# Substitutions in a nanobody against trigger factor

The target was the FKBP-type PPIase domain of trigger factor from *Mycoplasmoides gallisepticum*.

Target sequence: GDIAFLDFSGEIDNKAFEGGKAKNYELEIGSNSFIPGFEDQMVGMKVGEKRDLNLTFPKDYHEKTYAGKPVLFKVKLNSIKEVQLP

Starting nanobody: QVKLQESGGGLVQPGGSLRLSCASSVPISHIAALGWYRQAPGKQRELVAGIMGRVIITYADSVKGRFTISRDDAKNTVFLQMNSLTTEDTAVYYCNALDYIRGETVNYWGQGTQVTVSS

Here is the predicted structure of the unmutated complex.
């Protein structure tokens, strides 16, 4: 439910790729709306913390040149917004 | 069970434009990857455009610069804007959602919408 705002940059085979970089990207925690395992590896991050996330694109991913490949995301957690229900 | 419904296909002259829409029965804000594929007669289904999250966008080389994938989470809809169409773009276009359930990928497909580019 909470919204994390984060900077990240991603690399496949030590090379940046299109769309792998963002500033203040809005991620709803629990949505699983990005690469699998991204949120799991963020567990315990504090605001201001930088962390390297080692993930893998799904084998069934639509871009075959990325499918099944390891990806490194360098992440900085900028802020967290608590979502309050009415 | 994600249900996907495409619309916006039709007959168009070369050089024309079409905008395809894909309505989802579930919030696309909770789907990791969305995409458009196409299948021309006698050919295999091929990726046209894909989007993971809101930032990882992939286009087939044959459509780069002419097609744009986008999403509107509030409308629960994925779009494909197709410009500068040629006869080579004639195909059935399918919407796809890639969801992750218990560590496994699950693909959902729409019924398809026909795009015909002919003078």
């Amino acid at each position: 439910g909470d919204i994390a705002f984060l900077d990240f940059s991603g690399e496949i085979d030590n090379k940046a790729f299109e769309g792998g970089k963002a500033k203040n990207y809005e991620l709803e925690i629990g949505s699983n709306s990005f690469i699998p395992g991204f949120e799991d590896q963020m567990v315990g991050m504090k605001v201001g913390e930088k962390r390297d996330l080692n993930l893998t694109f799904p084998k069934d991913y639509h871009e075959k040149t990325y499918a099944g490949k390891p990806v490194l995301f360098k992440v900085k957690l900028n802020s967290i917004k608590e979502v309050q229900l009415p | 069970q994600v249900k996907l419904q495409e619309s916006g296909g039709g007959l168009v002259q070369p050089g024309g434009s079409l905008r395809l829409s894909c309505a989802s029965s579930v919030p696309i804000s909770h789907i990791a990857a969305l995409g458009w594929y196409r299948q021309a007669p006698g050919k295999q289904r091929e990726l046209v455009a894909g989007i993971m999250g809101r930032v990882i966008i992939t286009y087939a080389d044959s459509v780069k610069g002419r097609f744009t994938i986008s999403r509107d989470d509030a409308k629960n809809t994925v779009f494909l804007q197709m410009n500068s169409l040629t006869t080579e773009d004639t195909a059935v276009y399918y919407c796809n959602a890639l969801d992750y359930i218990r560590g496994e990928t699950v693909n959902y497909w729409g019924q398809g919408t026909q795009v015909t580019v002919s003078s």

All complex structures were predicted, and the effects on binding were computed from them rather than measured.

## V55T

The CDR2 mutant V55T outperformed the starting design in silico and became the reference. Val55 had rested against target Phe8, Gly19, Tyr25 and Phe34. Threonine gave up both phenylalanine contacts but hydrogen-bonded to the Gly19 backbone, suggesting that a hydroxyl suited this spot better than a methyl group of similar size.

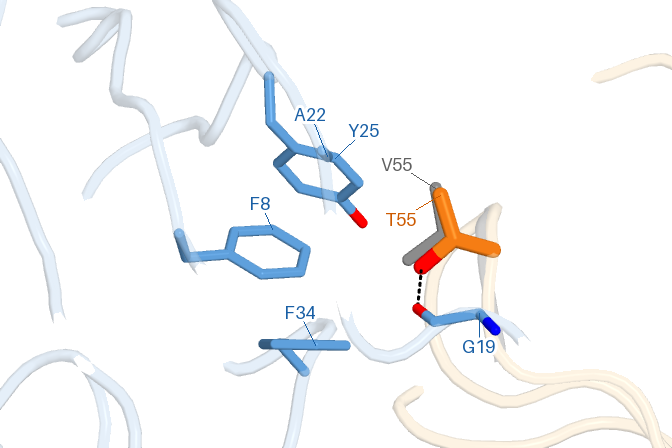
V55T beside target Phe8, Gly19, Tyr25 and Phe34, with the old side chain gray, the new one orange and target residues blue. The close-ups each come from a single predicted structure, whose polar contacts are dashed; the discussion ignores those that don't recur across predictions.

## M52I

With M52I in CDR2, the nanobody was far less likely to bind, by the model. Met52 had nestled among target Phe34, Ile35, Phe57 and Tyr61, whereas the mutant could not be placed reliably. This hydrophobic cluster may require methionine's reach and flexibility.

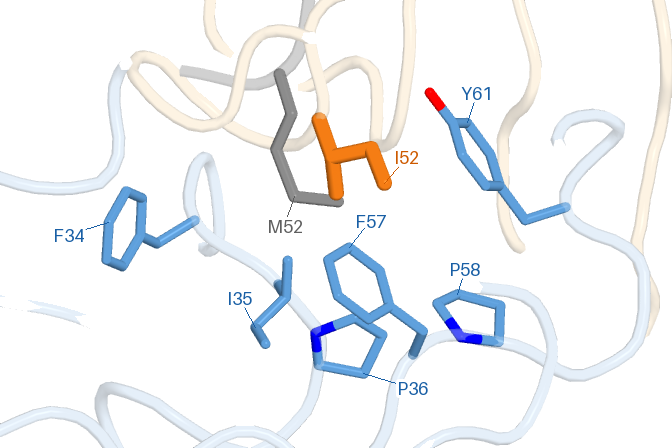
M52I with target Phe34, Ile35, Phe57 and Tyr61.

## I51T/N107Y

I51T/N107Y performed about as well as the reference in silico and was not kept. In CDR2, residue 51 remained marginal to the interface. In CDR3, Tyr107 preserved asparagine's hydrogen bond to target Asp60 and added packing there, without evident net benefit.

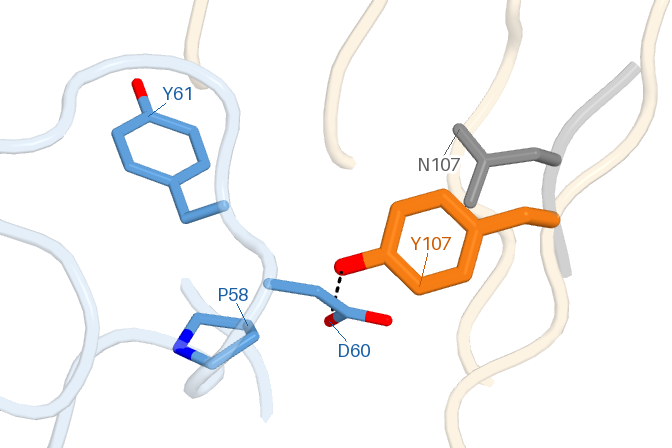
N107Y near target Pro58, Asp60 and Tyr61.

## A32M/T58H

A32M/T58H outperformed the reference in silico and replaced it. In CDR1, Ala32 had only grazed the target, but the longer methionine reached target Pro36 and Pro58. In CDR2, His58 kept threonine's contact with target Glu63, added Tyr61, His62 and Tyr66, and hydrogen-bonded to Tyr61. This mutant alone could not show which substitution mattered.

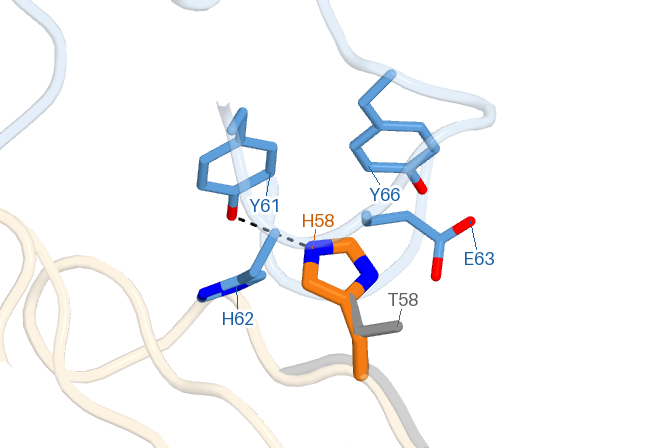
T58H among target Tyr61, His62, Glu63 and Tyr66.

## S29H/M32T

The CDR1 pair S29H/M32T underperformed in silico. His29, replacing a peripheral serine, hydrogen-bonded to target Glu28, and Thr32 to the backbone of target Asn32. The shorter threonine lost target Pro58, however, and the new polar contacts may not have repaid the lost nonpolar packing.

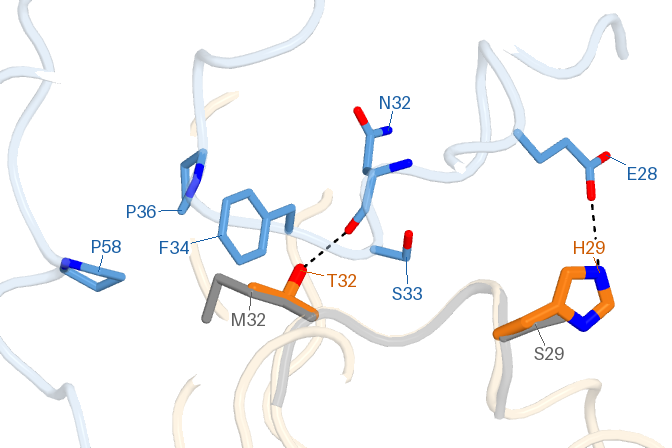
S29H/M32T with target Glu28, Asn32, Pro36 and Pro58.

## R54P/H58S

By the model, R54P/H58S in CDR2 made binding far less likely. Arg54 had hydrogen-bonded through its backbone to target Tyr25 and had also bonded to the Glu26 backbone. Proline, which lacks an amide hydrogen, made neither bond. Ser58 bonded to target Glu63 but left the neighbouring rings, so either substitution could have contributed.

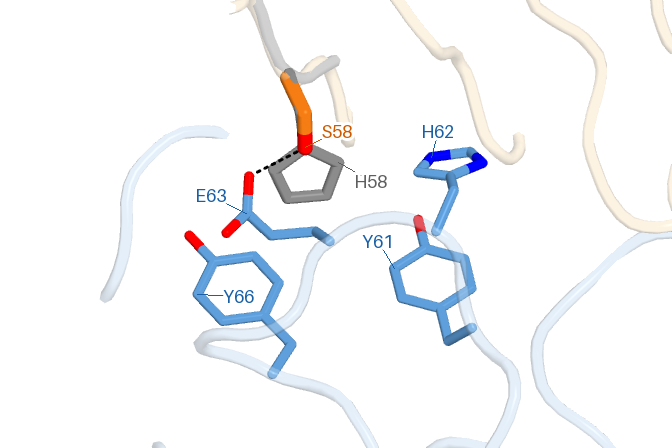
H58S beside target Tyr61, His62, Glu63 and Tyr66.

## I31V/L98F

I31V/L98F underperformed by a wide margin in silico and yielded no dependable complex. Ile31 in CDR1 had only skirted the target, while Leu98 in CDR3 had leaned on target Tyr61. Crowding by the larger phenylalanine was plausible but could not be separated from the effect of Val31.

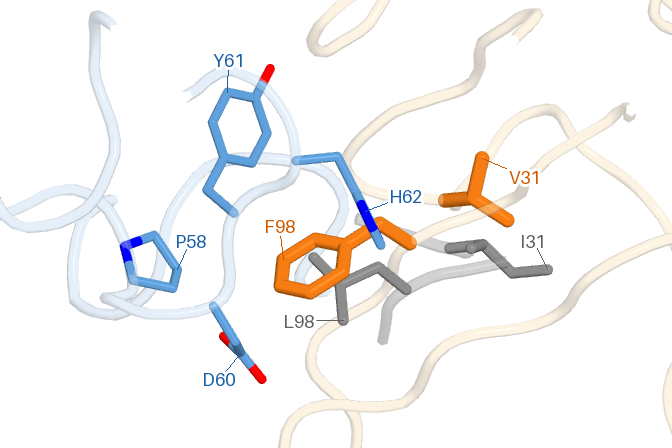
I31V/L98F with target Pro58, Asp60, Tyr61 and His62.

## T55L/Y100V

The T55L/Y100V mutant was much less likely to bind, by the model. Leu55 touched target Ala22 and Tyr25 but had no hydroxyl to bond with the Gly19 backbone. In CDR3, Val100 retained tyrosine's contact with target Pro36. The missing hydrogen bond offered one explanation, although removing the aromatic ring may also have mattered.

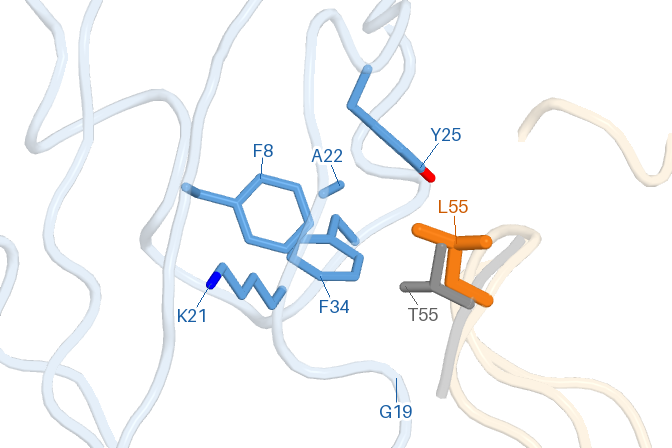
T55L near target Gly19, Ala22 and Tyr25.

## M52Y/Y100M

M52Y/Y100M fell far below the reference in silico, with no convincing binding geometry. A rigid, bulky tyrosine may not have fitted where Met52 met the target's hydrophobic cluster. The simultaneous loss of the Tyr100 ring from beside target Pro36 left the cause uncertain.

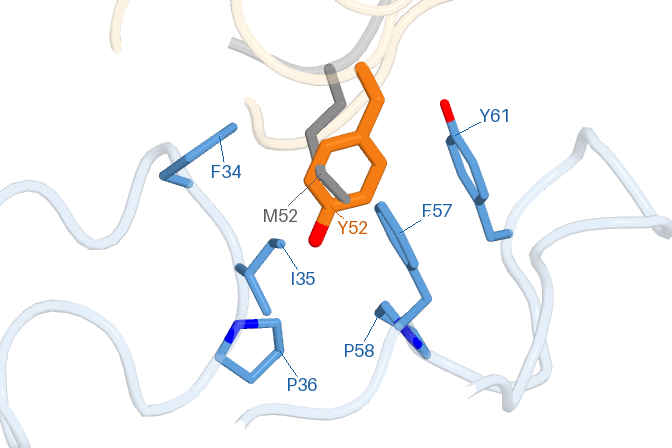
M52Y among target Phe34, Ile35, Phe57 and Tyr61.

## I31D/Y100M

Combining I31D with Y100M made binding far less likely, by the model, and left the nanobody's placement unresolved. Ile31 had only brushed target Asn32 and Ser33, so a charge there might have disturbed CDR1 itself. Alternatively, methionine may have been a poor replacement for Tyr100 against target Pro36.

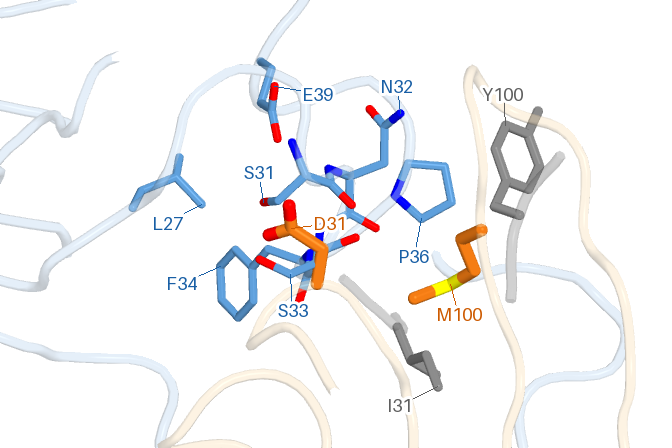
I31D/Y100M laid onto the reference pose, near target Asn32, Ser33 and Pro36.

## L98A

On its own, L98A in CDR3 underperformed severely in silico. Leu98 had reached target Tyr61, whereas alanine made no lasting contact, and binder His58 also lost its hydrogen bond to that tyrosine. Contacts gained elsewhere did not compensate, suggesting that leucine's bulk supported this part of the interface.

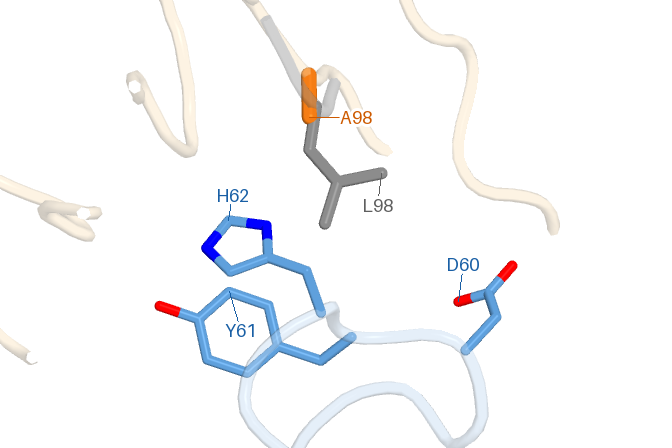
L98A beside target Asp60, Tyr61 and His62.

## H58T

The reversion H58T was about as likely to bind as the reference, by the model, and His58 stayed. Threonine touched only target Glu63, giving up the Tyr61 hydrogen bond and the surrounding ring contacts. These apparently added little, which pointed to Met32 as the main source of the A32M/T58H gain.

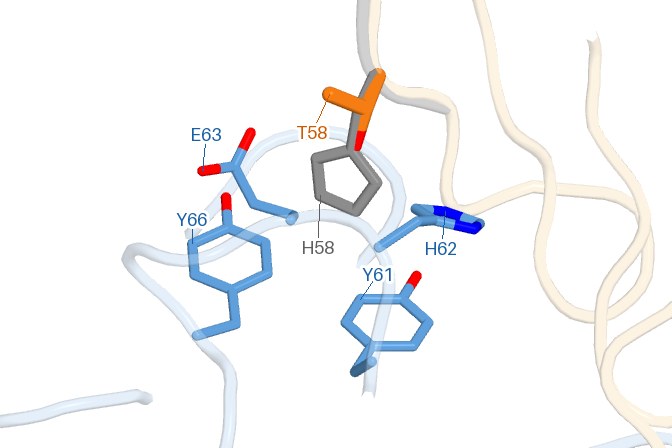
H58T with target Tyr61, His62, Glu63 and Tyr66.

## H30R/N107H

H30R/N107H was more likely to bind, by the model, and became the reference. In CDR1, Arg30 stayed against target Ser31 but lost histidine's hydrogen bond to target Glu28. In CDR3, Asn107 had by then only grazed target Asp60, whereas His107 lay against it and bonded to its backbone. That closer engagement may have helped, though neither substitution was tested alone.

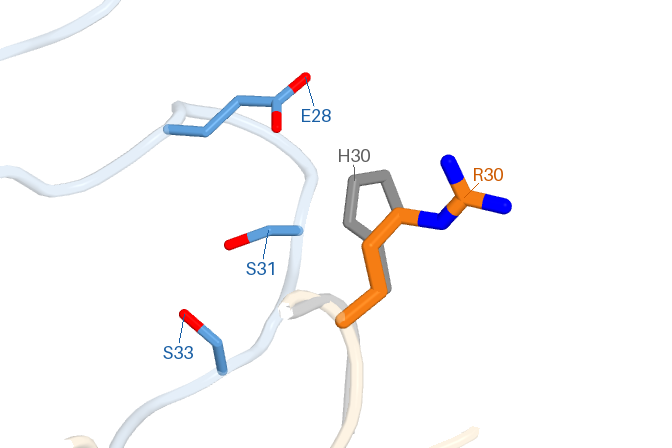
H30R near target Glu28, Ser31 and Ser33.

## E104R/H107Q

In CDR3, E104R/H107Q underperformed the reference in silico. Residue 104 made no persistent target contact with either charge. Gln107 lost histidine's hold on target Asp60, as did binder Leu98, making the change at position 107 the likelier cause.

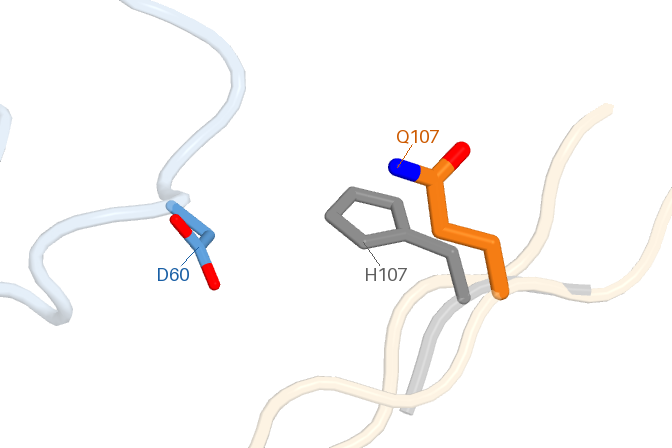
H107Q beside target Asp60.

## G53A

Adding a methyl group to CDR2 through G53A lowered the modelled likelihood of binding. Glycine had made only glancing contacts, while alanine pressed against target Tyr25 and Phe34. A backbone hydrogen bond to Tyr25 moved from binder Arg54 to Ala53, suggesting an unfavourable adjustment of the loop.

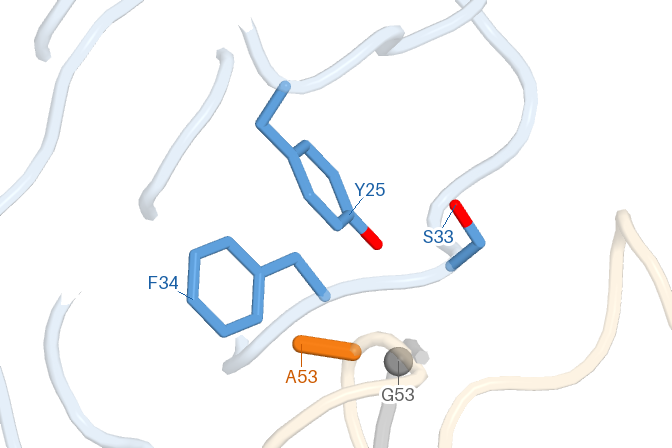
G53A with target Tyr25, Ser33 and Phe34.

## I51Y/T55I

The CDR2 mutant I51Y/T55I greatly underperformed in silico. Tyr51 gained a backbone hydrogen bond to target His62, but Ile55 traded the bond to target Gly19 for contact with Phe8. Binder Ile56 also lost target Phe17 and Phe34. The result fitted a preference for threonine at position 55, without excluding harm from Tyr51.

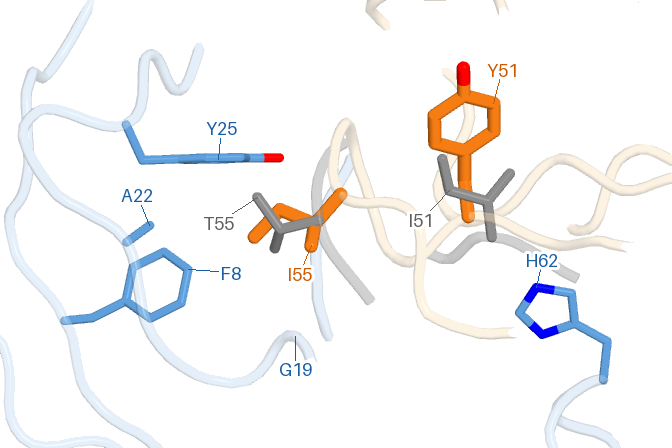
I51Y/T55I with target Phe8, Gly19, Tyr25 and His62.

## S29G/I51L

S29G/I51L left the nanobody less likely to bind, by the model. Residue 29 in CDR1 still skimmed target Ser31 and Ser33, and residue 51 in CDR2 still skimmed target His62. The contacts did not explain the decline.

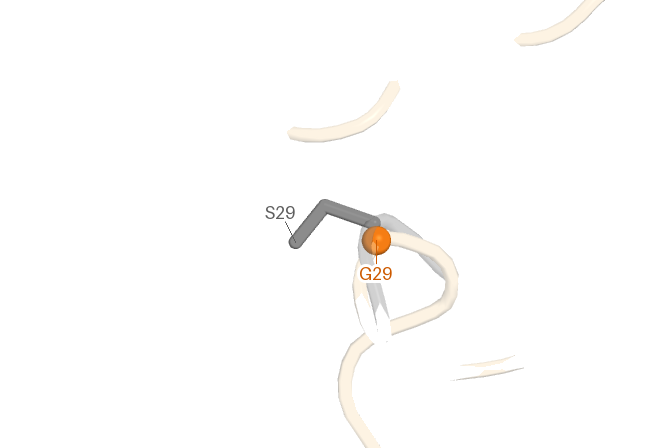
S29G, with no target residue close enough to be drawn.

## I31V/Y100R

In silico, I31V/Y100R underperformed the reference. Residue 31 stayed peripheral. Tyr100 had lain against target Asn32 and Pro36, but arginine scarcely reached Pro36, and binder Met32 and Leu98 lost target Pro58 and Asp60, respectively. An aromatic face probably suited the proline better than a charged chain, although Val31 may have contributed.

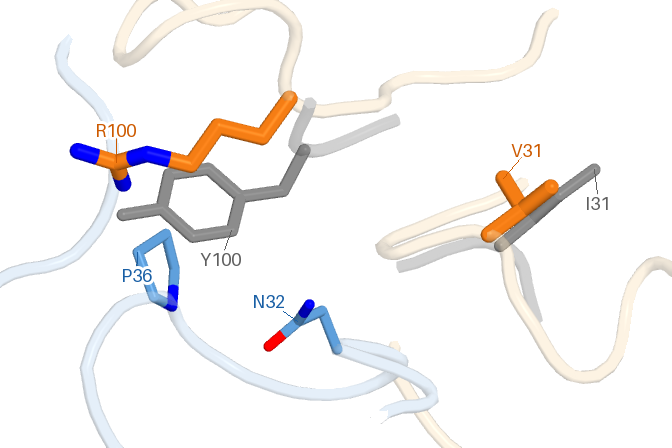
I31V/Y100R near target Asn32 and Pro36.

## What the target wants from a binder

The best design carried H30R/A32M/V55T/T58H/N107H. It far outperformed the starting nanobody in silico, and its interface was predicted with confidence.

Final sequence: QVKLQESGGGLVQPGGSLRLSCASSVPISRIMALGWYRQAPGKQRELVAGIMGRTIIHYADSVKGRFTISRDDAKNTVFLQMNSLTTEDTAVYYCNALDYIRGETVHYWGQGTQVTVSS

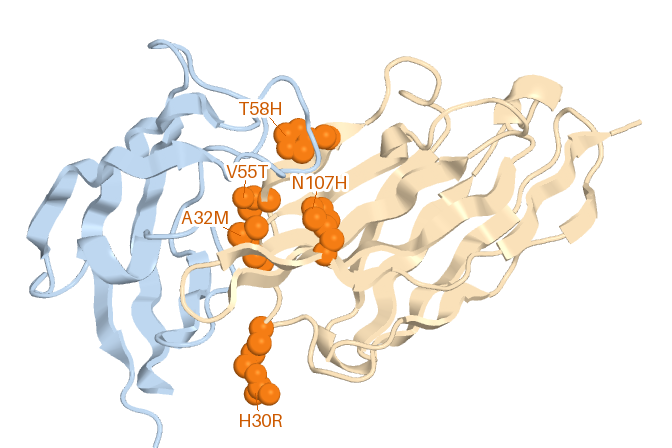
The whole final complex, with the target pale blue, the binder pale orange and side chains that differ from the start as orange spheres.

In CDR2, the predictions favoured flexible Met52 in the target's hydrophobic cluster, glycine at 53, an Arg54 backbone free to bond with target Tyr25, and small, polar Thr55 beside the target's Gly19 backbone. Position 58 accepted either histidine or threonine.

In the other loops, they favoured long, nonpolar Met32 across target Pro36 and Pro58, Leu98 against target Tyr61 and, less certainly, aromatic Tyr100 on target Pro36 and His107 at target Asp60.

The predictions disfavoured isoleucine at binder position 52 and alanine at 53 or 98. Paired substitutions also argued against proline at 54, larger aliphatic residues at 55 and aromatic rings at 52 or 98. Extra contacts were no guarantee of better predicted binding, especially when established packing or backbone hydrogen bonds were lost in exchange.